How does a small protein hold on to a surface that is partly greasy and partly charged? The C-terminal GST domain of maleylpyruvate isomerase from Ralstonia sp. presents helices rich in alanine and proline, bordered by arginines and acidic residues. A binder has to cover the nonpolar parts while leaving the polar groups with partners or water.

The target's sequence is: DADGRQRVRALAAIVGCDIHPINNRRILEYLRKTFGADEAAINAWCGTWISAGFDAYEALLAVDPKRGRYSFGDTPTLADCYLVPQVESARRFQVDLTPYPLIRAVDAACGELDAFRRAAPAAQPDSA

The starting design, an 81-residue helical minibinder, is: GEEDEDEEFAELVLDLAEEVVEFEKERGPTNDPDDYEFVRWAFRIIVNLYKEYFGEDREIDEDILEEIRELFDEFLDYLRR

Backbone model:
């Protein structure tokens, strides 16, 4: 329905517009080269923007009565397809996910599906 | 029936692929490899969801897989502008 599509798009936009682009390798390498950022500073940068986005994502999940097993309902949507890679990134940058139990539950539910596990870049035959 | 459920699932998967393409068009063109890999990850999930719905025992509609591939190719053409 139209309200559901708008909700799914809002969730996906948090990841795709507000988190992922500012943490691209071009940005991180600029911080390293130009400002001498070490690994801790890179993690803090990524954690800042991941946490800001996940605060909003978690709040949207918490108030939506149609939230189900996944970000919207009981079938994976666009939002889940974007959330799962972002959670993996959050773990790589050592972001504390304790404040986000709903995101963690959705991510865990997606991880029970081989479809999501086998899609990760590290799981691809041509990964190097 | 089972045929109706199969058709409904195929439509759900195609709608998901279309939503990714539509979302990325709204986001705008990029030549950042990380943006490309992010969307490729999403499409792998979508293809995997369709294939796993049918499991090992049931025939997969190859036309649906081709439609998903065509949607990804549309995104790639848009991305490289």
């Amino acid at each position: 329905d139209a309200d559901g599509r708008q909700r799914v798009r809002a969730l996906a936009a948090i990841v795709g517009c507000d988190i992922h682009p500012i943490n691209n390798r071009r940005i991180l390498e600029y911080l390293r080269k130009t400002f001498g950022a070490d690994e801790a500073a890179i993690n803090a940068w990524c954690g800042t923007w991941i946490s800001a986005g996940f605060d909003a994502y978690e709040a949207l999940l918490a108030v939506d009565p149609k939230r189900g097993r996944y970000s919207f309902g009981d079938t994976p949507t666009l939002a889940d397809c974007y959330l799962v890679p972002q959670v993996e990134s959050a773990r790589r940058f050592q972001v504390d996910l304790t404040p986000y139990p709903l995101i963690r539950a959705v991510d865990a539910a997606c991880g029970e599906l081989d479809a999501f596990r086998r899609a990760a870049p590290a799981a691809q035959p041509d990964s190097a | 029936g089972e045929e109706d459920e199969d058709e409904e699932f195929a439509e759900l998967v195609l709608d998901l692929a279309e939503e990714v393409v539509e979302f990325e068009k709204e986001r705008g063109p990029t030549n950042d490899p990380d943006d490309y890999e992010f969307v490729r990850w999403a499409f792998r999930i979508i293809v995997n969801l369709y294939k796993e719905y049918f499991g090992e025992d049931r025939e997969i509609d190859e036309d649906i897989l081709e439609e998903i591939r065509e949607l990804f190719d549309e995104f790639l053409d848009y991305l490289r502008r």

Every structure and outcome here is a computed prediction, and none has been measured. Each round edits the best design so far, and only improvements are carried forward. Edited residues belong to the binder, and the residues they touch belong to the target.

## Round 1: position 15

D15, in the binder's first helix, has no steady contact with the target. Does D15->W sacrifice predicted binding strength?

Yes, strength is sacrificed. The model no longer places the binder with confidence, so contacts cannot explain the loss.

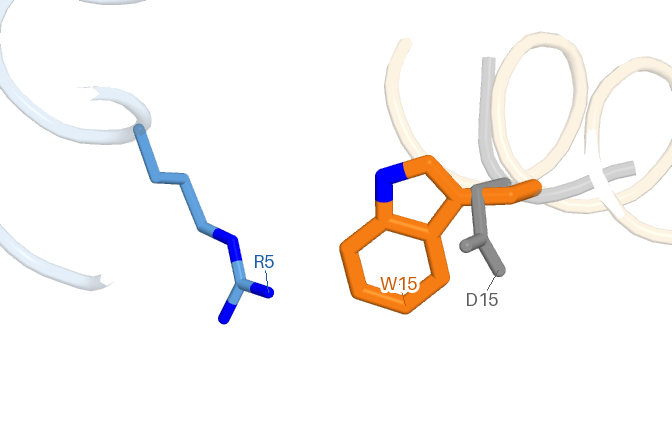
D15->W near target R5, with the old side chain gray, the new one orange and the target blue. The close-ups each come from a single predicted structure, whose polar contacts are dashed; the text goes by what most predictions agree on, which may be fewer bonds.

## Round 2: position 23

F23, in the first helix, lies against target A12, A13, G16 and Y82. Will the target be bound less tightly after F23->L?

No, it is predicted to be bound more tightly, and the edit is kept. Leucine gives up G16 but holds the rest, while binder E19 reaches target L78. The smaller side chain may let the helix settle better against the alanines.

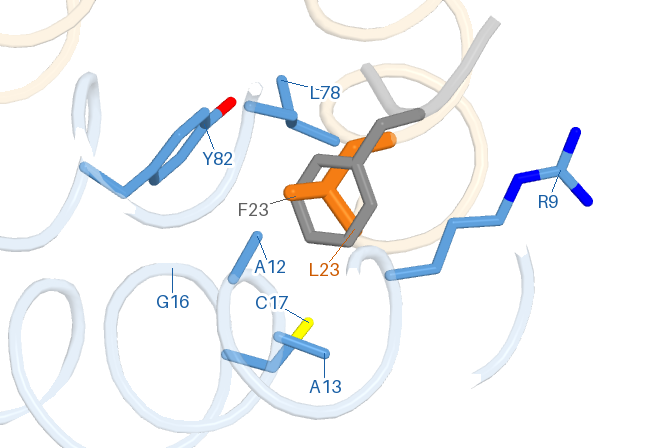
F23->L with target R9, A12, A13, G16, C17, L78 and Y82.

## Round 3: position 30

T30, in the loop after the first helix, hydrogen-bonds to target R26. What is the net effect of T30->S?

A net loss in predicted binding. Serine keeps the hydroxyl but has no lasting contact. Threonine's methyl group may help hold the loop in position.

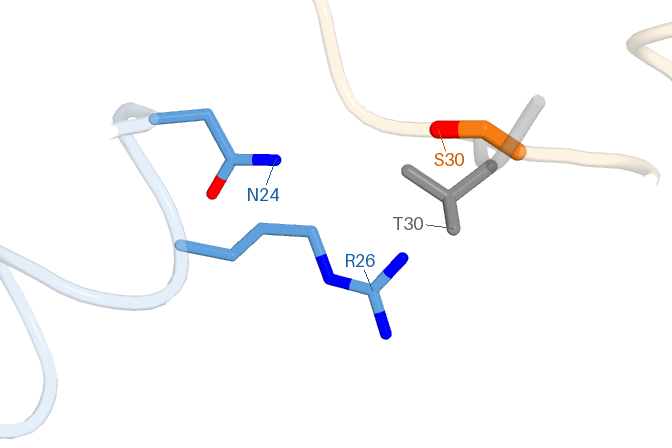
T30->S with target N24 and R26.

## Round 4: positions 41, 48 and 52

In the second helix, W41 covers target P85, E88 and A119 through P121. N48 and E52 hydrogen-bond to the backbone of A115, and E52 also pairs with R118. Does W41->M + N48->K + E52->W sacrifice strength?

Yes, predicted strength falls sharply, and no reliable pose emerges. Removing a broad ring and both polar anchors probably undermines this helix, though the edits cannot be judged separately.

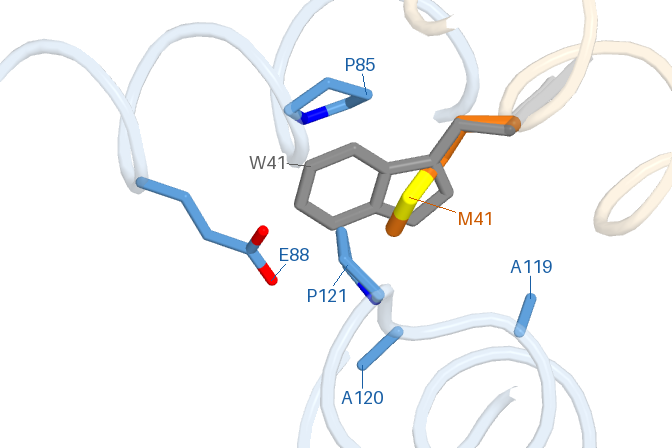
W41->M with target P85, E88, A119, A120 and P121.

## Round 5: position 41

W41 still spans the target's patch from P85 to P121. Will the target be bound less tightly after W41->Y alone?

No, about equally tightly in the model, so tryptophan stays. Tyrosine loses E88 but covers the same prolines and alanines, suggesting that a single aromatic ring is enough.

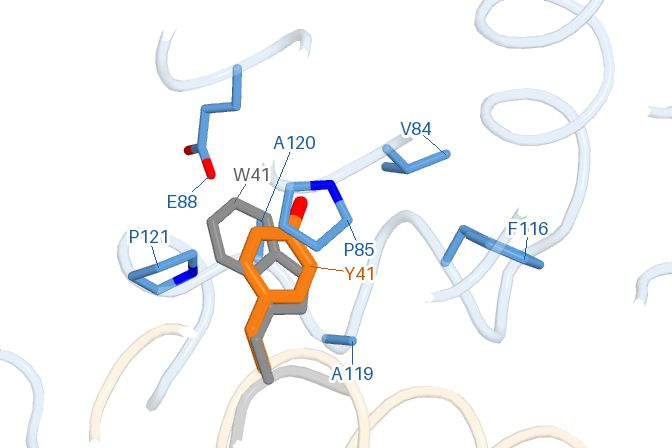
W41->Y with target V84, P85, E88, F116, A119, A120 and P121.

## Round 6: positions 38, 41 and 42

Along the second helix, F38 meets target V15, H20, Y82 and P85, W41 covers its patch, and A42 only grazes C81. What is the net effect of F38->L + W41->Y + A42->I?

A net gain in predicted binding, and all three edits are kept. L38 releases V15, Y41 hydrogen-bonds to E88, and I42 fills in against C81 and Y82. Since tyrosine alone was neutral, the gain plausibly involves redistributing bulk between positions 38 and 42.

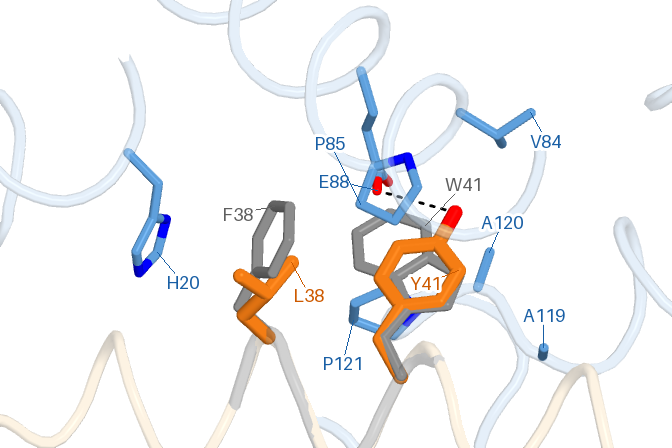
W41->Y and F38->L with target H20, V84, P85, E88, A119, A120 and P121.

## Round 7: positions 27, 42 and 49

R27, late in the first helix, touches target G16. In the second, I42 meets C81 and Y82, and L49 meets A115. Does R27->Q + I42->L + L49->F sacrifice strength?

Yes, a great deal of predicted strength is lost. Q27 hardly reaches the target, L42 keeps the same partners, and F49 adds P76, L113 and F116. The ring may crowd its neighbors, but the cause is unclear. More contact need not mean a better fit.

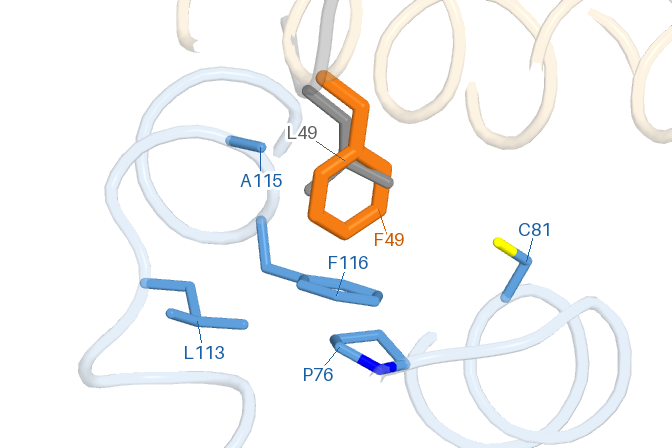
L49->F with target P76, C81, L113, A115 and F116.

## Round 8: positions 24, 33 and 35

E24, in the first helix, hydrogen-bonds to target Y82. At the start of the second, P33 rests on R25 and D35 hydrogen-bonds to H20 and N24. Will the target be bound less tightly after E24->S + P33->H + D35->T?

Yes, far less tightly, by prediction. S24 loses contact, while H33 and T35 only brush their partners. Serine and threonine probably cannot match the reach and charge of the carboxylates.

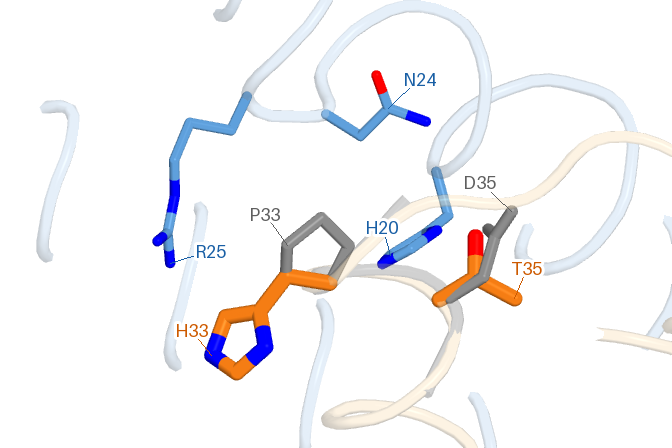
D35->T and P33->H with target H20, N24 and R25.

## Round 9: positions 41, 45 and 52

Y41 covers the target's proline patch, I45 sits against C81, F116 and A119, and E52 engages A115 and R118. What is the net effect of Y41->G + I45->T + E52->Y?

A large net loss in predicted binding, with no dependable pose. The second helix sheds nonpolar surface and a salt-bridging group, and glycine may also loosen the helix itself.

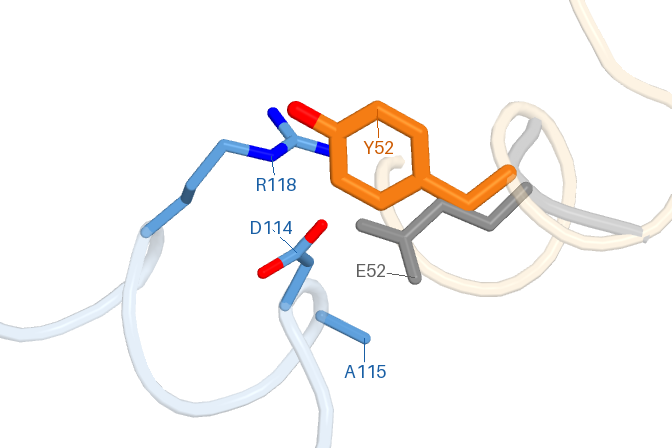
E52->Y, laid onto the earlier design's pose, with target D114, A115 and R118.

## Round 10: position 72

F72, in the third helix, makes no steady contact with the target. Does F72->Q sacrifice strength?

Yes, predicted strength drops. Glutamine makes no steady contact either, so the effect looks indirect. Phenylalanine may support the binder's own core.

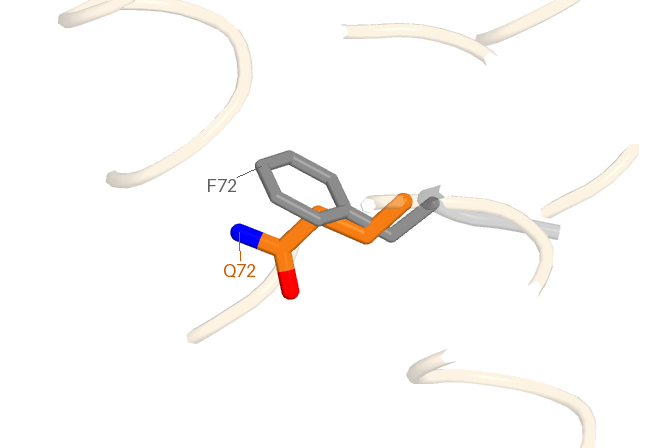
F72->Q, with no target residue close enough to be drawn.

## Round 11: positions 23, 34 and 44

L23 lies on target A12, A13 and Y82. In the second helix, D34 pairs with R25 and hydrogen-bonds to its backbone, while R44 bonds to the backbone of A119 and touches Q124. Will the target be bound less tightly after L23->I + D34->E + R44->M?

Yes, much less tightly in the model. I23 leaves both alanines, E34 retains the salt bridge without the backbone bond, and M44 keeps only nonpolar contact with A119. Shape and length seem to matter even when chemistry is similar.

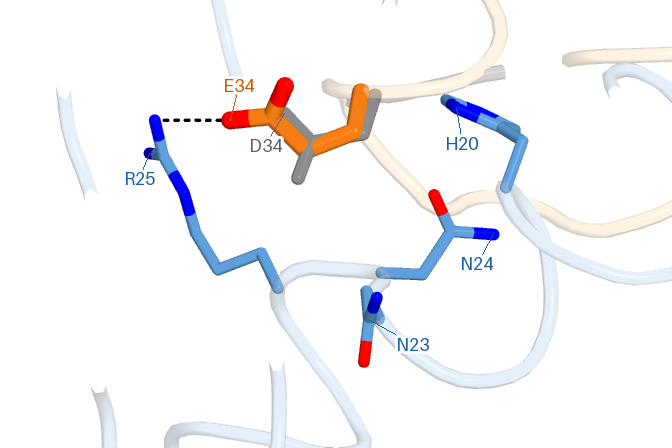
D34->E with target H20, N23, N24 and R25.

## Round 12: positions 26, 27 and 34

In the first helix, E26 has formed a salt bridge with target R9, and R27 touches G16. D34 pairs with R25. What is the net effect of E26->Y + R27->Y + D34->R?

A net loss in predicted binding. Y26 moves to P21 and Y27 to N24, while R34 puts a positive charge beside R25. Repulsion likely contributes, even though binder D32 now pairs with that arginine.

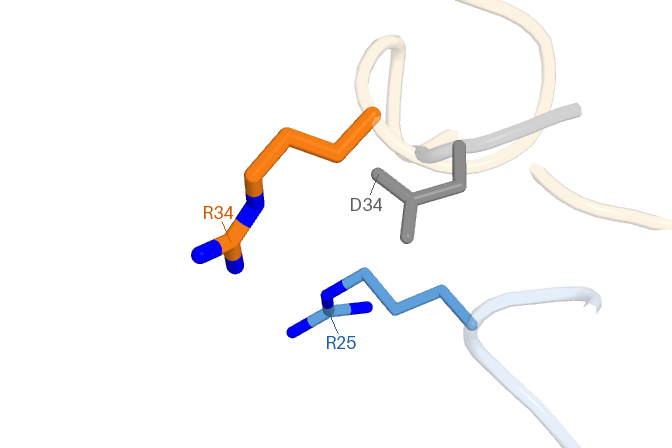
D34->R near target R25, with the old binder laid onto the new pose.

## Round 13: positions 12, 66 and 71

L12, in the first helix, no longer touches the target steadily, and neither E66 nor L71 in the third is in steady contact. Does L12->F + E66->D + L71->Y sacrifice strength?

No, predicted strength improves, and all three edits are kept. F12 reaches target T75, and binder L16 regains T77. The larger ring may secure this end of the interface, though D66 and Y71 could help indirectly through the fold.

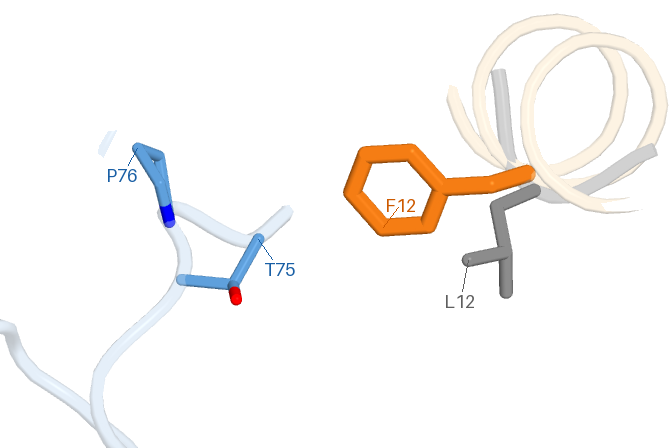
L12->F with target T75 and P76.

## Round 14: position 24

E24 still hydrogen-bonds to target Y82. Will the target be bound less tightly after E24->R?

Yes, less tightly, the model predicts. Arginine finds no steady partner, and binder R27 and D35 lose their bonds to G16 and H20. As serine also lost this contact, the tyrosine hydroxyl seems to want an acceptor that can reach it.

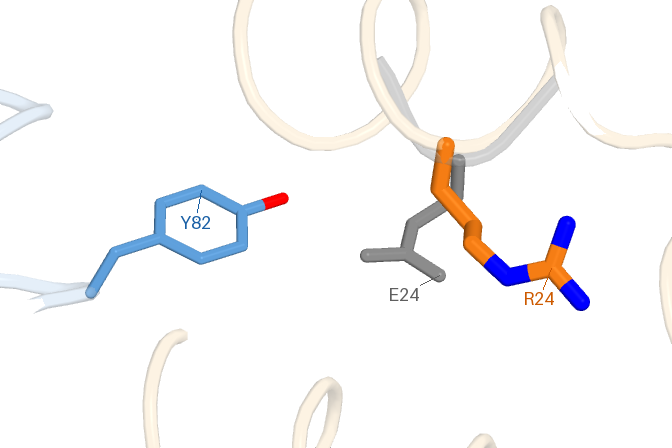
E24->R with target Y82.

## Round 15: positions 16, 30 and 44

L16, in the first helix, lies against target T77 and L78. T30 touches R26, and R44 engages A119 and Q124. What is the net effect of L16->Y + T30->D + R44->T?

A large net loss in predicted binding. Y16 and D30 keep their partners, but T44 loses Q124 and the bond to A119. Binder F12, L23 and L38 each lose a contact too, suggesting a wider shift that no single edit can be blamed for.

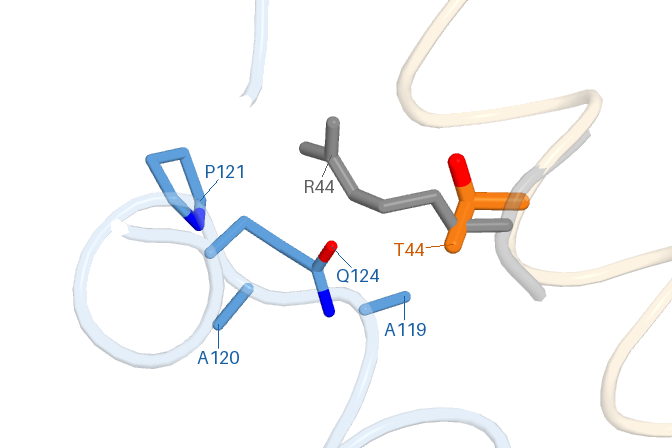
R44->T with target A119, A120, P121 and Q124.

## Round 16: position 32

D32, in the loop, touches target N24 and hydrogen-bonds to the backbone of R26. Does D32->G sacrifice strength?

No, predicted strength is roughly preserved, and with no gain, aspartate stays. Glycine makes no steady contact, but binder T30 now hydrogen-bonds to N24 and R26. The loop apparently compensates by rearranging.

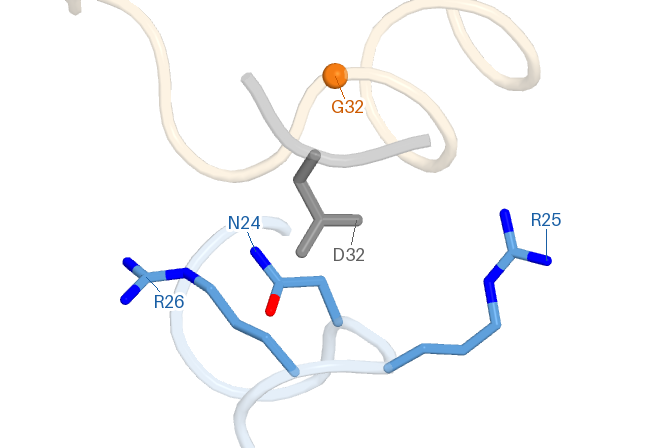
D32->G with target N24, R25 and R26.

## Round 17: positions 19, 27 and 41

E19, in the first helix, pairs with target R5 and touches L78. R27 bonds to the backbone of G16 and meets C17 and P21, and Y41 bonds to E88. Will the target be bound less tightly after E19->D + R27->Q + Y41->M?

Yes, it is predicted to be held less tightly. D19 keeps both partners, but Q27 retains only C17. M41 covers the prolines and alanines without bonding to E88. The lost hydrogen bonds and the missing flat ring may both contribute.

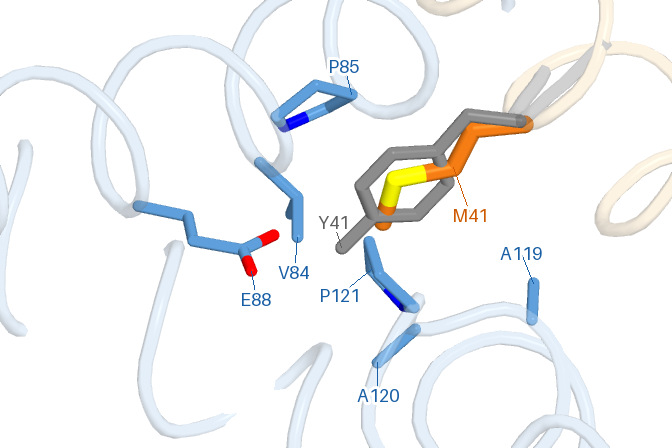
Y41->M with target V84, P85, E88, A119, A120 and P121.

## Round 18: positions 22, 38 and 41

E22, in the first helix, only skims target R9. L38 meets H20, Y82 and P85, and Y41 covers its patch. What is the net effect of E22->K + L38->F + Y41->S?

A large net loss in predicted binding. K22 remains marginal and F38 regains V15, but S41 reaches only P85. Uncovering A119 through P121 is a likely cause, although it is not tested alone.

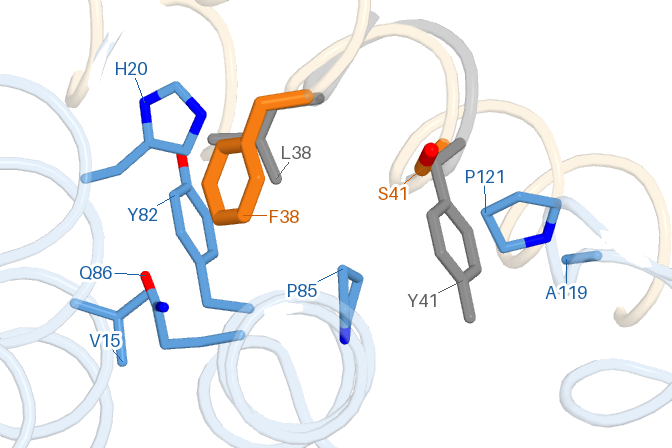
L38->F and Y41->S with target V15, H20, Y82, P85, Q86, A119 and P121.

## Round 19: positions 19, 23 and 41

E19 pairs with target R5, L23 rests on A12, A13 and Y82, and Y41 spans the prolines and bonds to E88. Does E19->Y + L23->V + Y41->K sacrifice strength?

Yes, predicted strength drops steeply, and the pose becomes uncertain. Losing an acid, shortening the leucine and putting a charge over a largely nonpolar patch could each play a part.

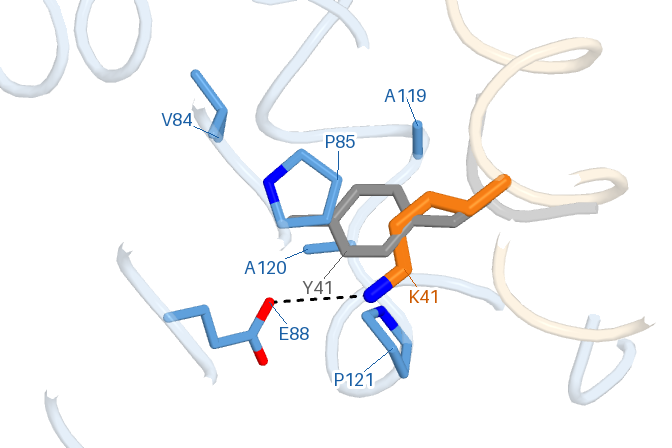
Y41->K with target V84, P85, E88, A119, A120 and P121.

## What this target wants

The best design overall comes from round 13 and carries L12->F + F23->L + F38->L + W41->Y + A42->I + E66->D + L71->Y. It is predicted to bind far better than the start, with a confidently modelled interface.

Its sequence is: GEEDEDEEFAEFVLDLAEEVVELEKERGPTNDPDDYELVRYIFRIIVNLYKEYFGEDREIDEDILDEIREYFDEFLDYLRR

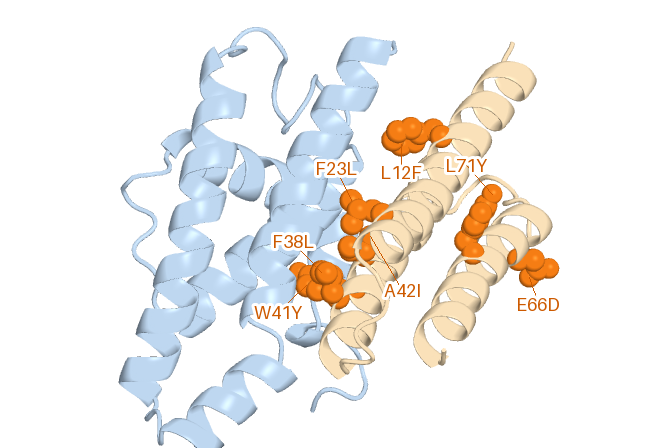
The final complex, with the target pale blue, the binder pale orange and the side chains that differ from the start as orange spheres.

The predictions favor two helices with carefully sized nonpolar side chains. On the first, binder F12 and L16 cover target T75, T77 and L78, and leucine at 23 suits A12 and A13 better than phenylalanine. On the second, binder L38, I42, I45 and L49 line the surface around target C81, Y82, P85 and A115. Position 41 favors an aromatic ring, tyrosine or tryptophan, over the target's prolines and alanines.

Around this core, the favored design matches polar partners. Binder acids at 19, 24, 34, 35 and 52 meet target R5, Y82, R25, H20 and R118, respectively. Binder R27, R44 and N48 bond to the target's backbone, and threonine is preferred to serine at loop position 30, while position 32 tolerates glycine.

The predictions argue against arginine at 24, tryptophan at 15 and glutamine at 72, even though the last two positions lie off the interface. With less certainty, because these edits came in groups, they also disfavor a nonaromatic residue at 41, a beta-branched one at 23, a positive charge at 34 and the loss of arginine at 27 or 44.